# Nanobody design against a DUF2591 domain-containing protein

The target is a DUF2591 domain-containing protein: MNDRELLELAARAAGFTGYGFFLGDDGIDVSDETGTRFAWNPLTDDGDALRLAVLLNLEIHSPKSNPTVMFRTAENDVFYQDACIRLAITRAAAEIGKSMGGGE

The starting nanobody, numbered sequentially rather than by an antibody scheme: EVQLVESGGGLVQPGRSLTLSCAASGSISSDDVMGWYRQAPGKQRELVAAIIDDLEIYADSVKGRFTISRDNAKNSIYLQMNSLRPEDTALYYCARTDTDYGYFRYWGQGTQVTVSS

Backbone model:
Amino acid sequence: MNDRELLELAARAAGFTGYGFFLGDDGIDVSDETGTRFAWNPLTDDGDALRLAVLLNLEIHSPKSNPTVMFRTAENDVFYQDACIRLAITRAAAEIGKSMGGGE
Amino acid sequence: EVQLVESGGGLVQPGRSLTLSCAASGSISSDDVMGWYRQAPGKQRELVAAIIDDLEIYADSVKGRFTISRDNAKNSIYLQMNSLRPEDTALYYCARTDTDYGYFRYWGQGTQVTVSS
């Protein structure tokens, strides 16, 4: 999964009403429910990543190996582990966004 | 593929202990997350405990009573269940993630635990 696809799925999970223009290192251009647009990149921006984790109620755990991000579903739990916590957060959010798109 | 086989369930009196075992087969990585779920009749399946490397995660309802552990040499996890209550009655499932996926992909058939006088 490339960065564009990852950010689009994570933006879906975050509830943005518009997302589409990949901005390279600046991430993607998103719209909130009021139509306000801004550049968003939880892969590179700590604030975007932290706000995303809070919004989605992600659990952050620090086992000996790497930081681990977890979230719960009705019938399963999902774990993402990466040395980069922003990548783990963004991958977890992308998985949530993927399930919102019809799941198959 | 991975197969998971649980054992150790049974009928016990309240206040007693049981140890559940789960043996994994197939391609196994020590980096995978393993865990225990339970499902009582008419209720949703819930996570009881998970082990991630050296980190143990527990449901609030079992903290202080249950302990998860892993023996990588035997490709197994265990659930030590102490001070059992009737509310712990359920079918207990072992689960494991896949290296390439972040969710529990492999599930065992379950082992029944019944706590009753």

All structures and outcomes here are computed predictions, not laboratory measurements.

## CDR1, CDR3 and the target's Phe79 strand

The first variant, Thr97Val + Tyr101Thr + Arg105Ala, changes three CDR3 residues that have no stable target contact. It is a far better predicted binder and becomes the parent sequence. Val97 packs against target Phe79, Thr101 forms a backbone hydrogen bond to target Tyr80, and Ala105 stays unengaged. CDR2 also gains contacts with the target's Pro63–Ser65 loop. Nonpolar valine plausibly suits the aromatic ring, though the substitutions' effects cannot be separated.

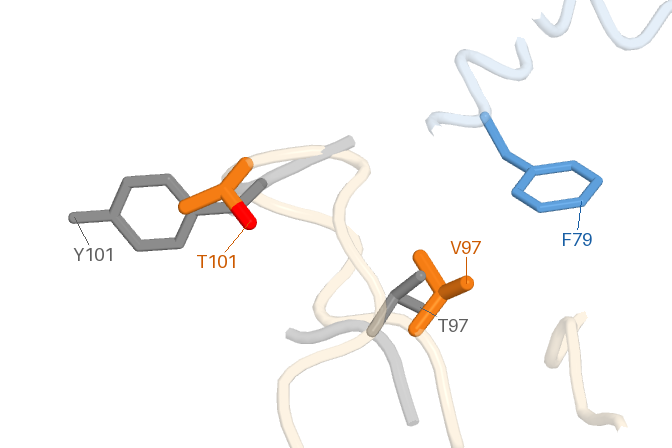
Tyr101Thr and Thr97Val beside target Phe79, with old side chains gray, new ones orange and target residues blue. Here and below, any dashes link polar atoms that lie close in one sampled model; the text follows the consensus of the predictions, so the two can differ.

Val33Ile + Val97Tyr enlarges two valines that rest on target Phe79. The result is a far poorer predicted binder, with no reliable placement on the target. Crowding around the ring is one possible cause.

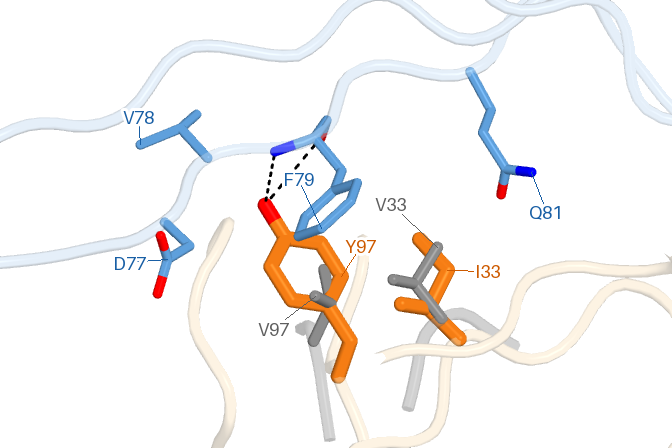
Val97Tyr and Val33Ile near target Asp77, Val78, Phe79 and Gln81.

Val33Ile + Asp100Glu alters the same CDR1 contact with target Phe79, along with an aspartate whose backbone bonds to target Arg91. This is a better predicted binder and is carried forward. Ile33 reaches target Gln81 as well as Phe79, Glu100 only grazes target Arg91, and binder Asp53 gains a hydrogen bond to target Ser65. Isoleucine may fill the space more fully, and its acceptance here implicates Tyr97 in the previous result.

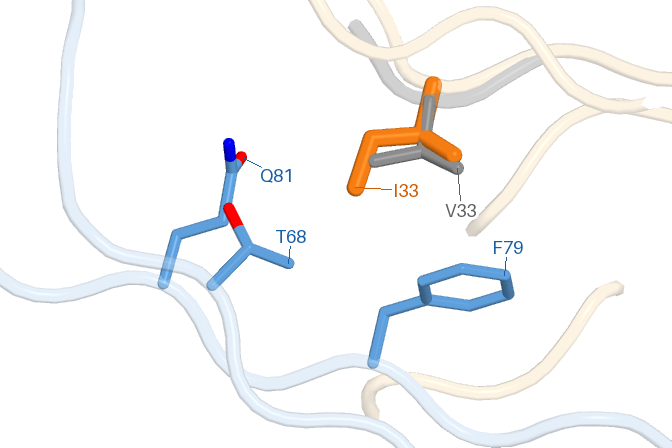
Val33Ile with target Thr68, Phe79 and Gln81.

Val97Arg + Thr101Lys puts positive charges at the contacts with target Phe79 and Tyr80, giving a poorer predicted binder. Arg97 still lies against target Phe79 and hydrogen-bonds to its backbone and to Gln81, but Lys101 disengages and two framework hydrogen bonds disappear. The added bonds apparently do not repay those losses.

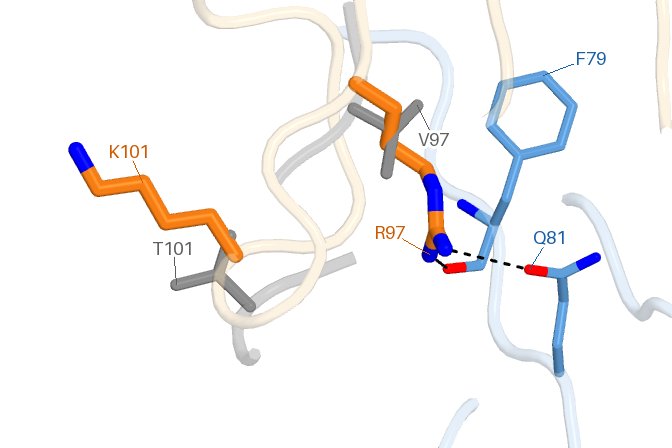
Val97Arg and Thr101Lys with target Phe79 and Gln81.

## CDR2 at the Pro63–Ser65 loop, and neighboring CDR3 contacts

Asp53Lys + Asp54Pro replaces two aspartates that hydrogen-bond to the target loop at Lys64 and Ser65. The variant is a far poorer predicted binder and finds no dependable pose. Lysine could be repelled by target Lys64, while proline removes a backbone NH and may distort CDR2.

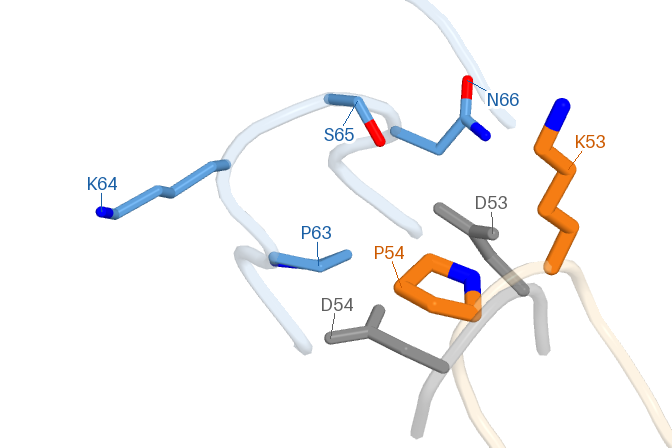
Asp53Lys and Asp54Pro beside target Pro63 through Asn66.

In Leu55Ala + Thr101Lys, the outgoing leucine touches target His61 and Pro63, and the threonine bonds to target Tyr80. A poorer predicted binder results. Ala55 keeps only the Pro63 contact, Lys101 holds none, and the same two framework bonds vanish. Those repeated losses suggest a cost from Lys101, possibly compounded by thinner packing at 55.

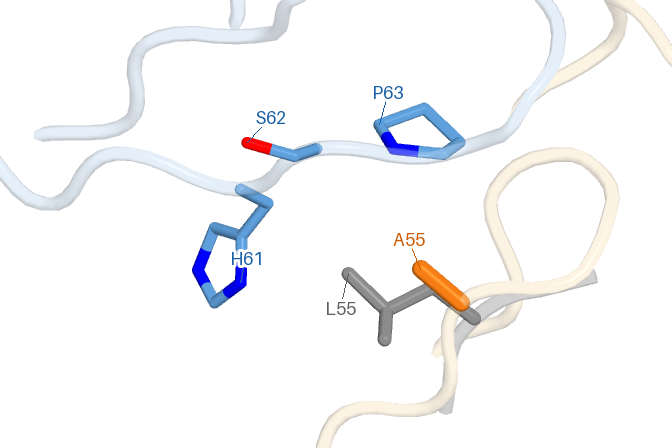
Leu55Ala beside target His61, Ser62 and Pro63.

Ile52Val + Asp53Asn + Tyr103Ser changes, respectively, packing against target Pro63, Thr68 and Phe79, hydrogen bonds to the target loop, and contacts with target Asn76, Val78 and Glu95. It is a far poorer predicted binder whose position is uncertain. Shrinking side chains in two CDRs may remove too much contact surface.

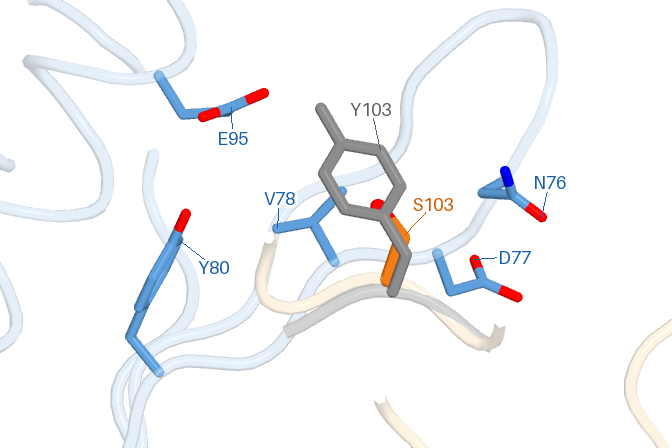
Tyr103Ser among target Asn76, Val78, Tyr80 and Glu95.

Ile52Leu + Phe104Arg reshapes that isoleucine and replaces a phenylalanine that lies against target Asp77 and Phe79, its backbone bonded to target Asn76. This too is a far poorer predicted binder, without a trustworthy pose. A charge in the nonpolar cluster may be costly, although leucine's different branching could also matter.

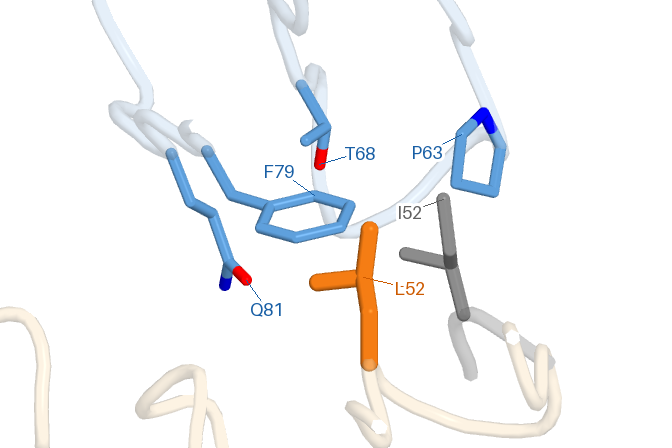
Ile52Leu with target Pro63, Thr68, Phe79 and Gln81.

Leu55Phe + Val97His introduces rings where leucine meets target His61 and Pro63 and valine meets target Phe79. The pair makes a poorer predicted binder. Both positions keep their partners, and His97 adds a bond to the target Phe79 backbone. Binder Ile57 gains target Phe79 as Ile52 loses target Thr68. These contacts do not clearly explain the decline.

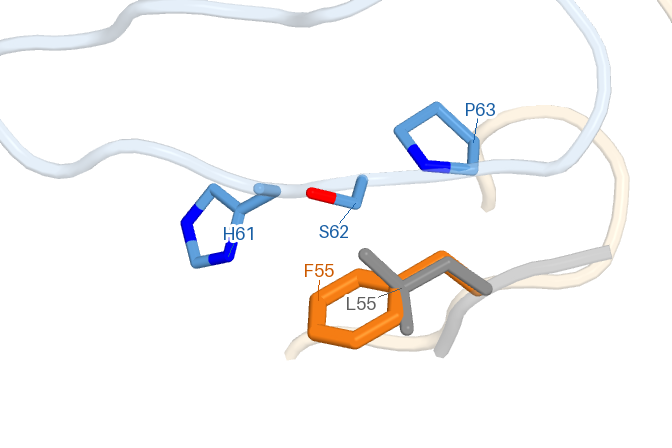
Leu55Phe beside target His61, Ser62 and Pro63.

## The central strand and the interface rim

Ile33Val + Thr99Asp + Thr101Tyr alters packing against target Phe79 and Gln81, a glancing contact with target Arg91, and the bond to target Tyr80. The outcome is a far poorer predicted binder. Val33 loses target Gln81, Asp99 has no lasting partner, and Tyr101 merely brushes target Val78 and Tyr80. Binder Tyr103 also loses contacts, suggesting that CDR3 sits less snugly.

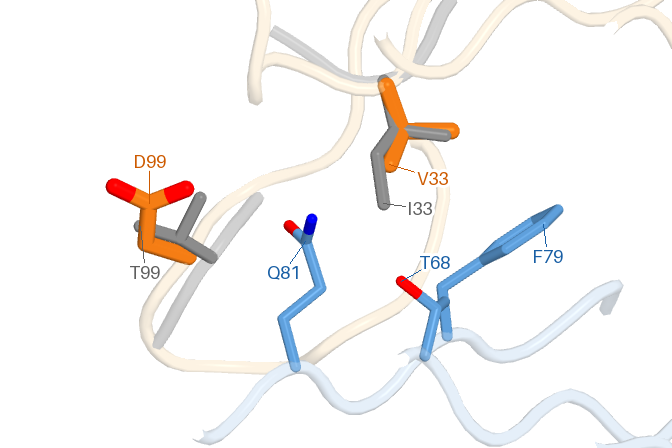
Ile33Val and Thr99Asp with target Thr68, Phe79 and Gln81.

Ser30Asp + Glu56Gly changes two residues with no persistent target contact. It is a better predicted binder and becomes the parent sequence. Neither new residue engages the target, but binder Ile52 gains target His61 and Ile57 gains target Met70, while three hydrogen bonds to target Glu75–Asp77 are lost. Any benefit appears indirect; glycine might let CDR2 settle differently.

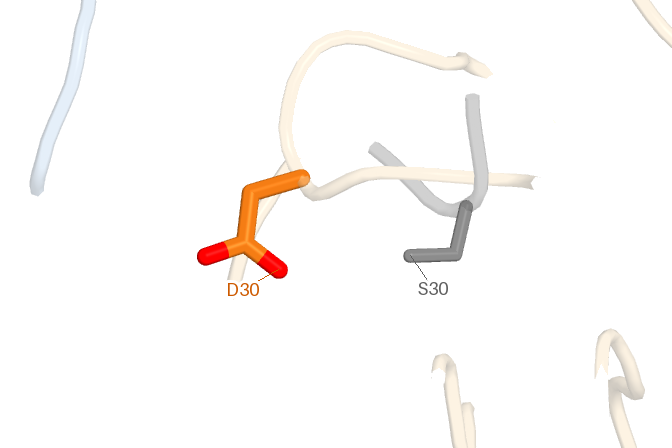
Ser30Asp, with the old binder laid onto the new pose and no target residue close enough to draw.

Ala50Tyr + Gly102Met enlarges an alanine that skims target Phe79 and a glycine that pairs with its backbone. This yields a far poorer predicted binder. Tyr50 bonds to target Glu59 and His61 and contacts Met70 and Phe79, while Met102 keeps the backbone bond and adds packing. However, binder Leu47, Ile52 and Ile57 each lose a contact, so the bulk probably displaces existing packing.

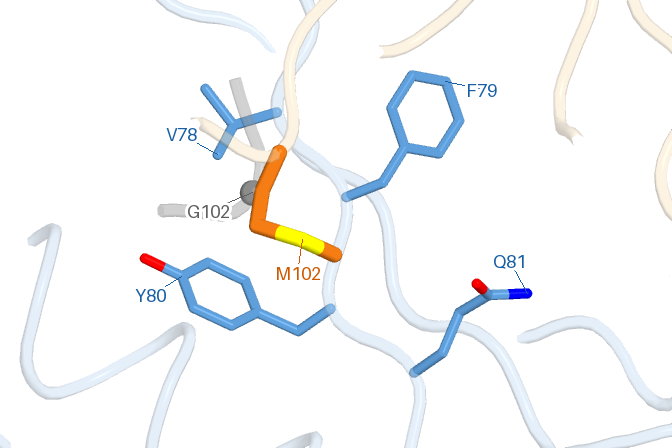
Gly102Met along target Val78 through Gln81.

Ile57Pro + Tyr103Lys + Phe104Ala replaces the isoleucine on target His61 and Met70, the tyrosine on target Asn76, Val78 and Glu95, and the phenylalanine on target Phe79. The variant is a far poorer predicted binder. Lys103 forms a salt bridge with target Glu95, but Pro57 loses target Met70 and Ala104 disengages. One charge pair seemingly cannot offset the lost packing.

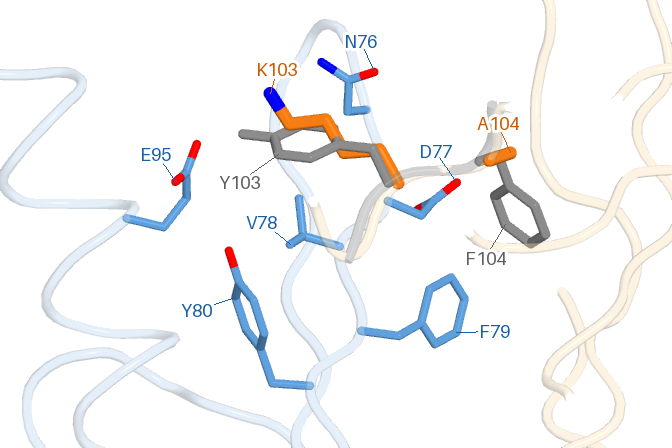
Tyr103Lys and Phe104Ala with target Asn76 through Tyr80 and Glu95.

## Hydrogen bonds along the loop and strand

Ile33Ser + Asp53His + Gly102Trp changes the packing against target Phe79 and Gln81, the bonds to target Lys64 and Ser65, and the backbone pairing with target Phe79. It is a far poorer predicted binder with no credible placement. Lost nonpolar surface, disturbed loop bonds or tryptophan's bulk could each contribute.

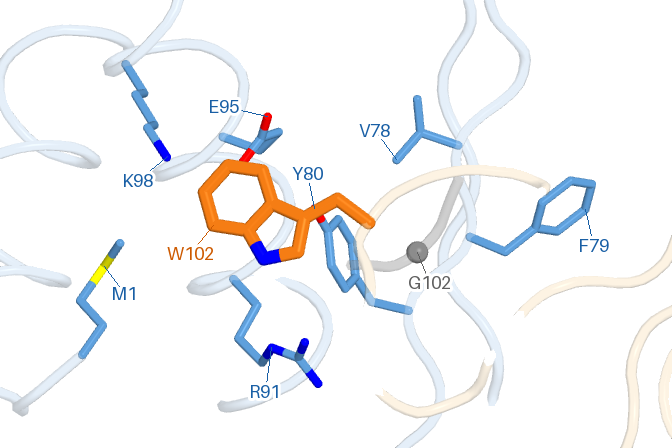
Gly102Trp, laid onto the parent's pose, near target Val78, Phe79, Tyr80, Arg91 and Glu95.

Asp53Asn + Asp54Leu + Leu55Ile replaces both aspartates on the target loop and the leucine on target His61. The combination is a poorer predicted binder. Asn53 retains a bond to target Ser65, Leu54 loses contact, and Ile55 only grazes target Ser62. Losing the bonds to the loop's backbone is a likely cause.

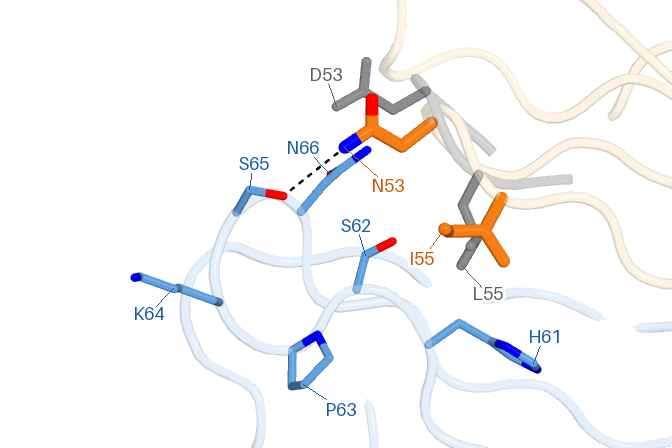
Asp53Asn and Leu55Ile along target His61 through Asn66.

Ile33Val + Thr101Lys trims the side chain on target Phe79 and Gln81 and replaces the threonine bonded to target Tyr80. It proves a poorer predicted binder. Val33 no longer reaches target Gln81, Lys101 lacks the Tyr80 bond, and CDR3 loses bonds to target Arg91 and Glu95. Every replacement of Thr101 loses the Tyr80 bond, hinting that threonine helps position the backbone.

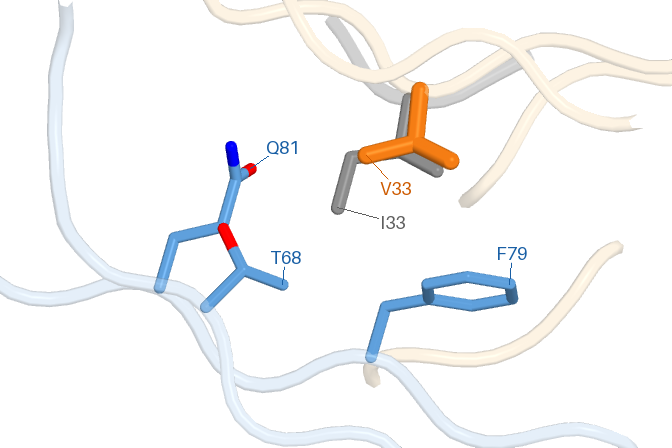
Ile33Val with target Thr68, Phe79 and Gln81.

## The whole interface

The best design carries Ser30Asp + Val33Ile + Glu56Gly + Thr97Val + Asp100Glu + Tyr101Thr + Arg105Ala. It is a far better predicted binder than the starting nanobody, with a confidently modelled interface.

Its sequence is: EVQLVESGGGLVQPGRSLTLSCAASGSISDDDIMGWYRQAPGKQRELVAAIIDDLGIYADSVKGRFTISRDNAKNSIYLQMNSLRPEDTALYYCARVDTETGYFAYWGQGTQVTVSS

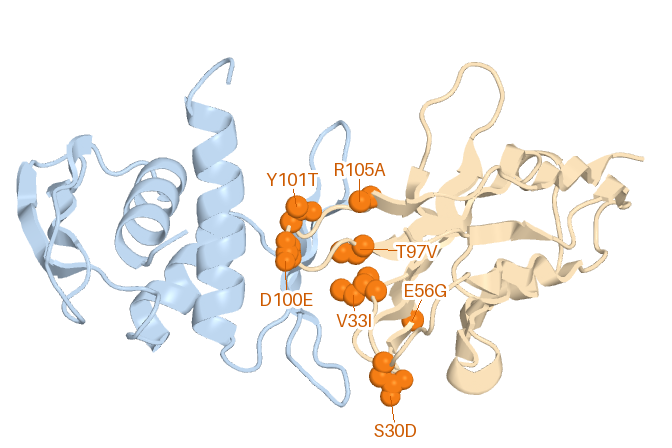
The final complex, with the target pale blue, the binder pale orange and side chains that differ from the start as orange spheres.

The predictions favor a closely fitted nonpolar cluster around target Phe79, built from binder Ile33, Ile52, Val97 and Phe104. Beside it, they favor Thr101 and Gly102 for backbone bonds to the target strand, and Tyr103 for packing and a hydrogen bond to target Glu95. In CDR2, short polar Asp53 and Asp54 hold the target's Lys64–Ser65 backbone, while aliphatic Leu55 and Ile57 cover the patch at target His61 and Met70. Framework Tyr37 and Leu47 meet target Asp77.

The predictions disfavor variants with large residues at binder positions 50, 97 or 102, lysine or tyrosine at 101, replacements for the CDR2 aspartates, or loss of the rings at 103 and 104. Because every variant combines substitutions, these preferences remain inferences. New hydrogen bonds or salt bridges are no guarantee of better predicted binding, particularly when existing packing is lost.